The target is a DUF86 domain-containing protein from the FCB group.

Target sequence: MSVRSDAIFVLHILDAADKIAAYVKDLSEDAFRERSMVHDAVIRQIEIIGEATKNLSPEFRASHSAIPWGDMAGMRDKLIHGYMGVDLQAVWDTARDDVPALSSYLRRVVGSGEGSNGT

Starting binder: MKFTEEDKKLMKENLEEVKEIKKIFEDLFKMKVRMKKRAGKFNFDPKKIFGEEPYNLFLFLKDFLSQ

The two are predicted to dock like this:
């Protein structure tokens, strides 16, 4: 995979993260739990993040091993228990804690390029 | 990961950025813990859960900021 391809998929992850942040903005956990359309929207973006992760090169993932790439690729499936429903606590935690952590790291990767090399 | 004395001097000159980087790693480590707990299998060994290099970097930053 080329560096250009990895950059595209990172931007897809960041775009999905921005949408999740917007969807849950100003919601309490209780309000979130009552809004099924928000649940579905967040889960869709989590699925997009997982798919983009699968398209990243092994080299890119190895250089950024602080991110749990393997767990992210199956992230959506861990949140859904088949016909029994959605683990809303896990969706909420993913949207409010996990996705912002991922986004904060990846923005620095894209924005800085690790580039200032006085050494 | 290795840090020279020149790297440490640069870190002293940029303490707020060092704090931000430490927080980003803390948040990623919490993410890894949550994901392992969701998978129903949690074996707490920080180096194996977080990766040796990222974990060693975090420990260095934490120690650096506590001085």

All structures and binding outcomes here are computer predictions, not measurements.

## Mutant 1: Met31→His

Met31, on the binder's second helix, packs against Pro68, Met72 and Asp98 of the target. Swapping it for histidine is predicted to be strongly deleterious, so the starting design remains the parent. The mutant has no reliable docked structure to inspect. Probably a rigid, polar ring is a poor substitute for a flexible, greasy chain lying between a proline and a methionine.

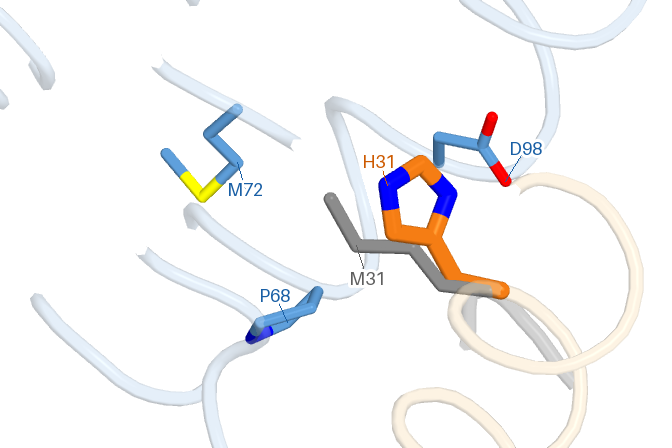
Met31→His overlaid on the parent's pose near target Pro68, Met72 and Asp98, with the old side chain gray, the new one orange and target residues blue. Dashes in these pictures mark polar contacts in a single prediction; the text goes by what most predictions agree on, which may be fewer bonds.

## Mutant 2: Asp27→Glu and Arg38→Val

On the same helix, Asp27 rests against target Ala101, while Arg38 touches Ala90 and forms a salt bridge with Asp98. Predicted affinity decreases sharply, and the parent stays. No convincing complex emerges. Valine cannot replace arginine's charge or reach, which makes the salt bridge a suspect, but the longer glutamate could also contribute.

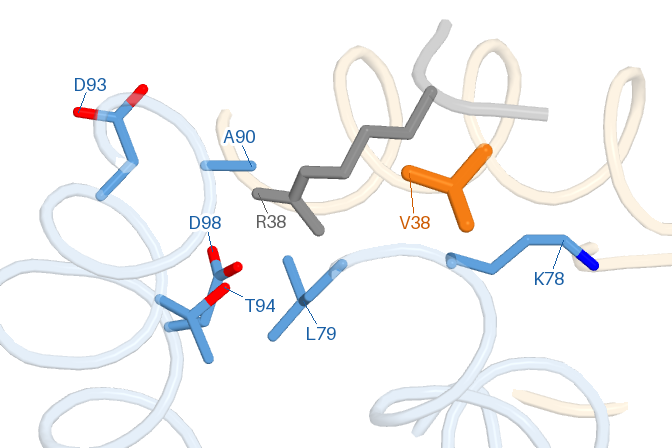
Arg38→Val overlaid on the parent's pose, with target residues including Ala90, Thr94 and Asp98.

## Mutant 3: Glu17→Gln and Glu20→Asp

Both binder glutamates form salt bridges with target Arg108. The pair of swaps is predicted to be harmful and is dropped. The docking becomes uncertain, so the explanation rests on chemistry: glutamine removes one negative charge, and aspartate holds the other on a shorter arm. Either could loosen the grip on the arginine.

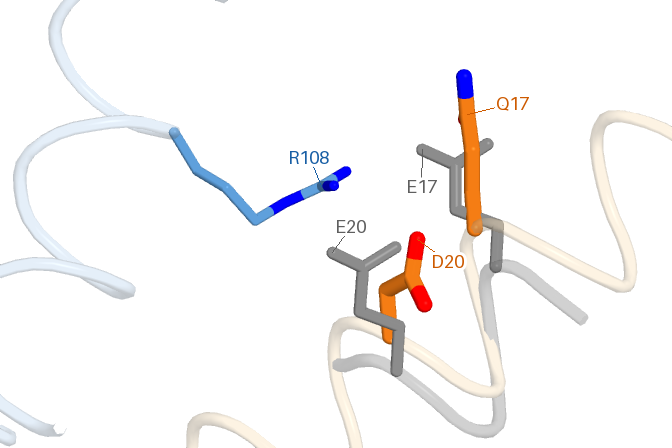
Glu17→Gln and Glu20→Asp beside target Arg108.

## Mutant 4: Leu28→Val

Leu28 sits mid-interface on the second helix, against target Ala66, Ile67, Ala101 and Tyr105. With valine here, predicted affinity increases, and this mutant becomes the parent.

Val28 reaches the same target residues, while nearby binder Lys32 stops packing on Ala66 and Ile67. The contacts alone don't explain the gain. One possibility is that a smaller hydrophobic side chain lets the helix settle more comfortably on this patch.

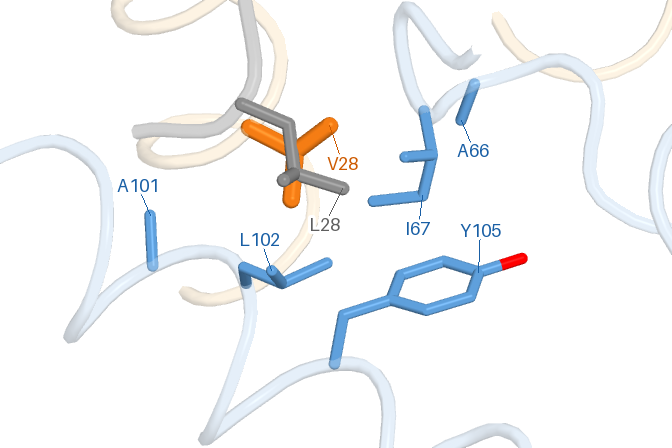
Leu28→Val among target Ala66, Ile67, Ala101, Leu102 and Tyr105.

## Mutant 5: Phe25→Leu and Phe50→Met

In the new parent, Phe25 lies against target Ala66, Tyr105 and Val109. Phe50, in a binder loop, only grazes Ser65 and Ala66. The predicted effect is strongly negative, and neither swap is kept. The mutant lacks a dependable binding mode. Removing two aromatic rings near Ala66 at once might leave this edge underpacked, though the result cannot be pinned on either swap.

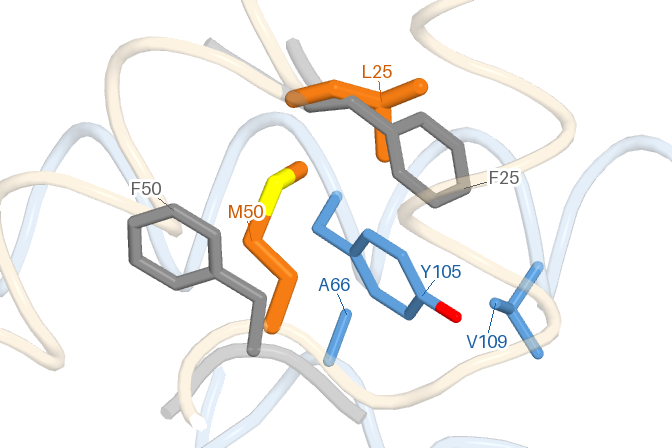
Phe25→Leu and Phe50→Met near target Ala66, Tyr105 and Val109.

## Mutant 6: Glu20→Asn and Met31→Ile

Binder Glu20 both packs and pairs its charge with target Arg108, and Met31 now contacts Pro68, Met72, Asp98 and Leu102. These swaps are predicted to destabilize the complex severely, leaving the parent unchanged. There is no trustworthy pose, and both are plausible causes. Asparagine cannot form a salt bridge, while isoleucine, though hydrophobic, branches near the backbone and lacks methionine's reach.

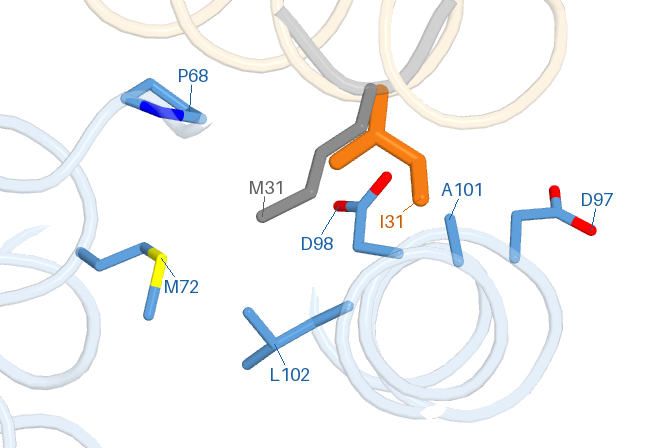
Met31→Ile overlaid on the parent's pose, with target residues including Pro68, Met72, Asp98 and Leu102.

## Mutant 7: Phe50→Val and Pro54→Gln

Binder Phe50 brushes target Ser65 and Ala66, and Pro54, on the third helix, packs against Ala66. Predicted affinity decreases, so the mutant is set aside. Gln54 still touches Ala66, but Val50 makes no consistent contact with the target. Valine may be too short for this spot, or the larger, polar glutamine may fit less well than proline.

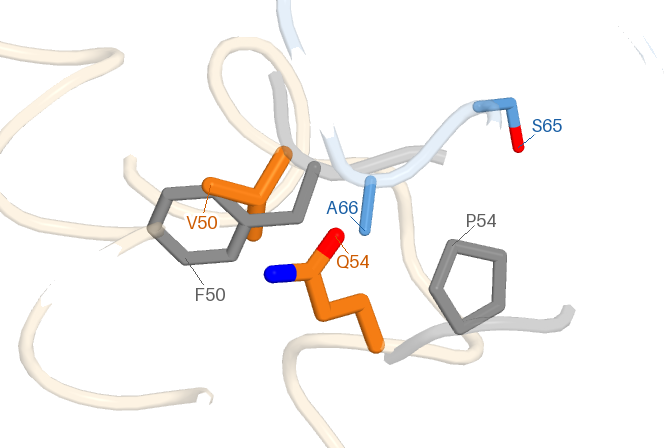
Phe50→Val and Pro54→Gln beside target Ser65 and Ala66.

## Mutant 8: Met31→Tyr and Lys32→Trp

Met31 occupies its site between target Pro68, Met72, Asp98 and Leu102. Its neighbor Lys32 leans on Pro68 and hydrogen-bonds to the backbone of Ser65. The combination is predicted to be very harmful, and the parent stands. The chains no longer dock in a credible way, perhaps because two large, stiff aromatics crowd the target loop around Pro68.

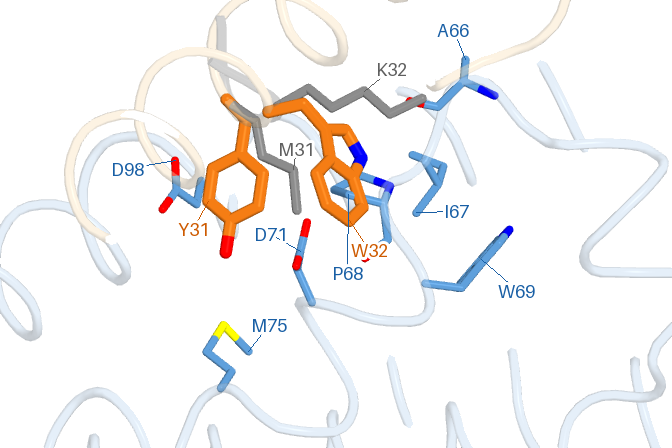
Met31→Tyr and Lys32→Trp overlaid on the parent's pose, with target residues including Ile67, Pro68, Asp71 and Asp98.

## Mutant 9: Lys32→Gly and Phe50→Met

Both binder positions face the same target loop: Lys32 contacts Pro68 and the Ser65 backbone, and Phe50 skims Ser65 and Ala66. Together the swaps are predicted to be strongly beneficial. This mutant, still carrying Val28, is the new parent.

Gly32 hardly reaches Pro68, but Met50 packs on Ala66, and binder Gly51 gains a backbone-to-backbone hydrogen bond with Ser65. Binder Met31 picks up Ile67 and lets go of Met72 and Leu102, while Met35 leaves Pro68.

A reasonable inference is that removing the lysine side chain makes room for the two loops to meet directly. Neither swap can take sole credit, and Met50 also appeared in mutant 5, so its surroundings seem to matter.

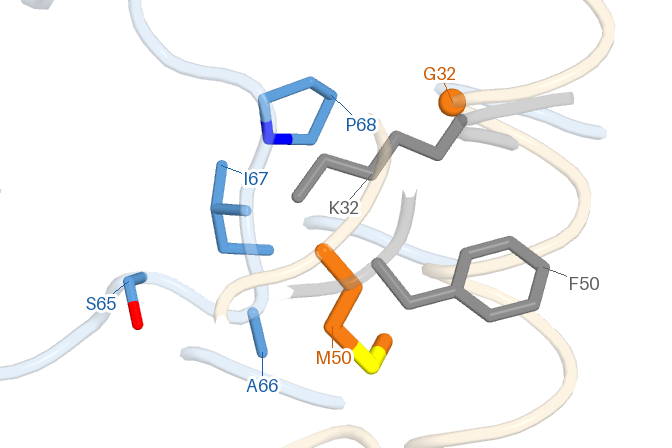
Lys32→Gly and Phe50→Met along target Ser65, Ala66, Ile67 and Pro68.

## Mutant 10: Glu17→Asp

Glu17 is one of the binder's acidic partners for target Arg108. Shortening it is predicted to be neutral, and the parent keeps glutamate. Asp17 still makes the salt bridge, presumably because the flexible arginine can adjust. Exact length seems unimportant here as long as the charge remains.

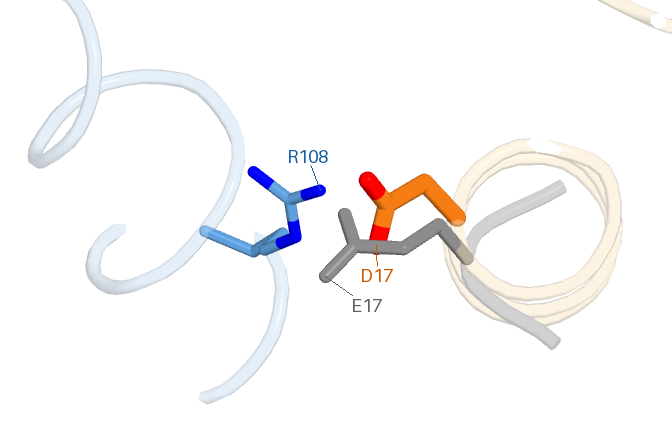
Glu17→Asp next to target Arg108.

## Mutant 11: Ala39→Gln and Gly51→Leu

Ala39, on the binder's second helix, lies at the fringe of target Lys78, and Gly51 makes the backbone hydrogen bond with Ser65. The predicted effect is large and negative, so neither swap goes forward.

Gln39 adds packing against Asp71 and Lys78. However, Leu51 has no lasting target contact, and binder Met50 and Pro54 both come off Ala66. Glycine allows close approaches and backbone angles that leucine does not, so a disrupted loop is the likelier cause, although the swaps are not tested separately.

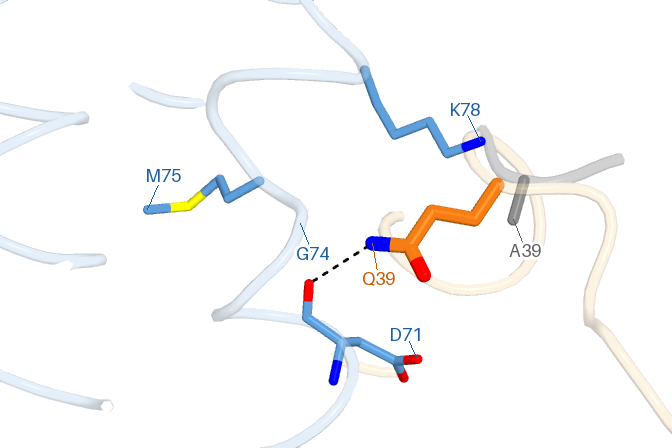
Ala39→Gln near target Asp71, Gly74, Met75 and Lys78.

## Mutant 12: Phe25→Leu

In the current parent, Phe25 packs on target Ala66 and Tyr105. Leucine is predicted to be harmless but brings no clear gain, so phenylalanine stays. Leu25 touches both residues only lightly, and binder Arg34 loses its packing on Asp97.

The ring is evidently dispensable in this parent. The same swap was part of mutant 5, which also carried Met50 but still had Lys32. The closer loop contact may now compensate for lighter packing at position 25.

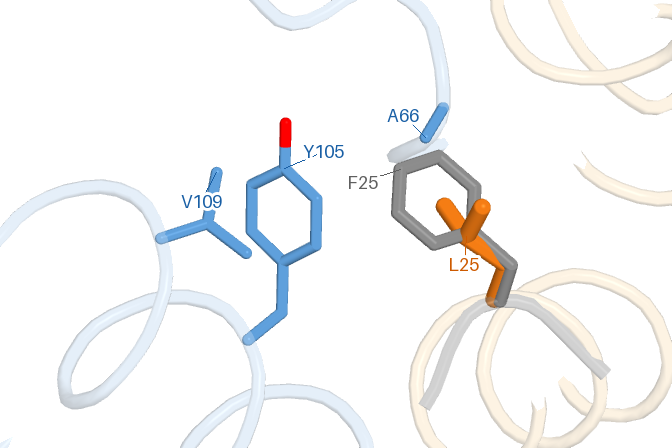
Phe25→Leu near target Ala66, Tyr105 and Val109.

## Mutant 13: Arg38→Trp

Binder Arg38 forms a salt bridge with target Asp98. Tryptophan in its place is predicted to destabilize the complex and is not retained. Trp38 packs on Ala90, and binder Arg34 gains a contact with Asp93 and a salt bridge with Asp97. These additions apparently fail to offset the lost charge pair, which is plausible on a stretch of target so rich in aspartates.

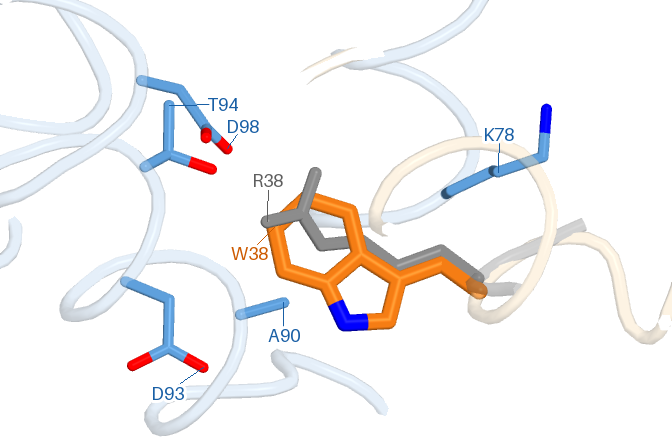
Arg38→Trp among target Lys78, Ala90, Asp93, Thr94 and Asp98.

## Mutant 14: Met35→Leu and Arg38→Pro

Binder Met35 covers target Asp71, Met72 and Met75, one helical turn from Arg38 and its bridge to Asp98. Predicted affinity decreases steeply, and the parent is kept.

Leu35 preserves that packing and adds a backbone hydrogen bond to Lys78. Pro38 has no stable contact, and the distant bond between binder Gly51 and target Ser65 disappears. Proline is the more likely culprit, since it removes the charge and tends to distort a helix, but leucine's own effect is unknown.

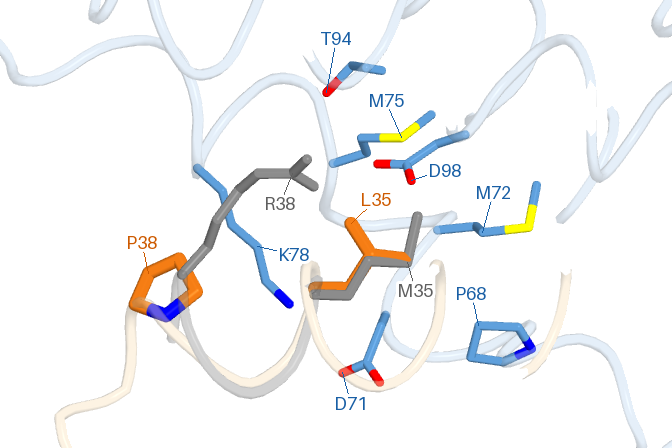
Met35→Leu and Arg38→Pro, with target residues including Asp71, Met72, Met75, Lys78 and Asp98.

## Mutant 15: Phe25→His

This swap returns to the binder ring that rests on target Ala66 and Tyr105. Histidine is predicted to be highly deleterious and is discarded. His25 holds on to Tyr105 but loses Ala66. Binder Met50 and Pro54 also leave Ala66, and the Gly51 hydrogen bond to Ser65 breaks.

Since leucine is tolerated in the same parent, hydrophobicity seems to matter more than having a ring. A polar group here may unsettle the whole cluster around Ala66.

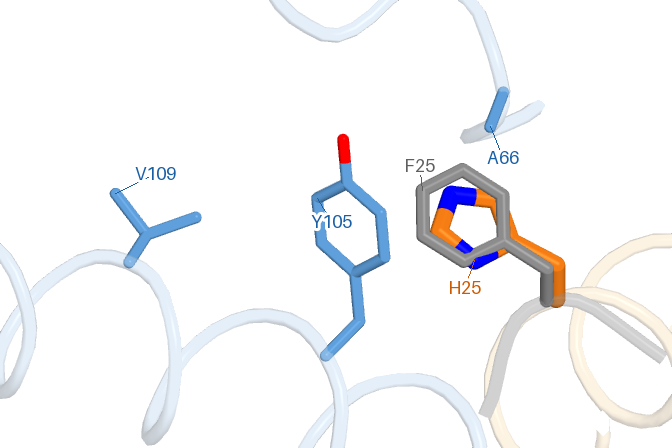
Phe25→His near target Ala66, Tyr105 and Val109.

## Mutant 16: Pro54→Ala

Pro54 packs on target Ala66 from the binder's third helix. Alanine leaves predicted affinity essentially unchanged, and the parent keeps proline. Ala54 makes the same contact, suggesting that a small nonpolar side chain is enough.

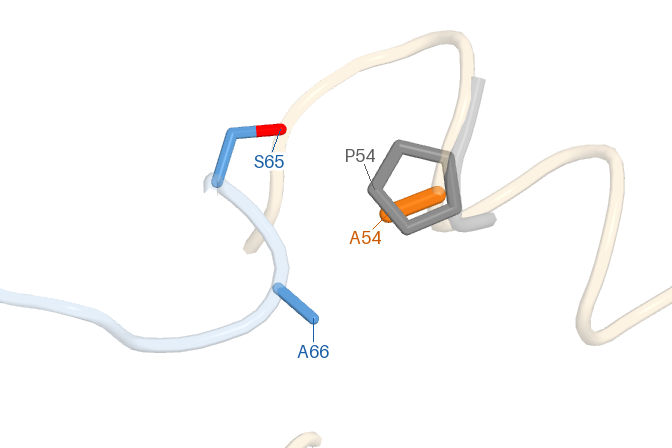
Pro54→Ala beside target Ser65 and Ala66.

## What this target wants

The best design overall is mutant 9, carrying Leu28→Val, Lys32→Gly and Phe50→Met. It docks with confidence and is predicted to bind far better than the starting design.

Final binder: MKFTEEDKKLMKENLEEVKEIKKIFEDVFKMGVRMKKRAGKFNFDPKKIMGEEPYNLFLFLKDFLSQ

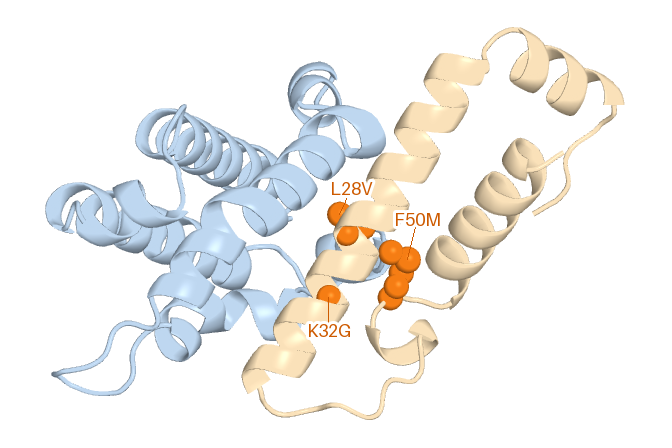
The final complex, with the target pale blue, the binder pale orange and side chains that differ from the start as orange spheres.

The predictions favor a helix with a hydrophobic middle and charged ends. Binder Ile24, Phe25 and Val28 cover the area around target Tyr105, while Met31 and Met35 span the surface from Ile67 to Met75. Position 28 does better with valine than leucine, and position 25 accepts phenylalanine or leucine in the final background. Every mutant replacing Met31 fares poorly, though only histidine is tested alone.

At one end, the predictions favor acids at binder positions 17 and 20 facing target Arg108, with either length acceptable at 17. At the other, Arg34 and Arg38 pair with target Asp98, and Lys36 with Asp71. Of these basic residues, only Arg38 is probed, and every mutant replacing it loses predicted affinity.

Against target Ser65 and Ala66, the favored arrangement is Gly32 together with Met50, glycine at 51 for the backbone hydrogen bond, and proline or alanine at 54. The predictions argue against histidine at 25 or 31 and against giving up the charge pairs. More tentatively, since the evidence comes from double swaps, they disfavor bulky side chains at 31, 32 and 51, and proline at 38.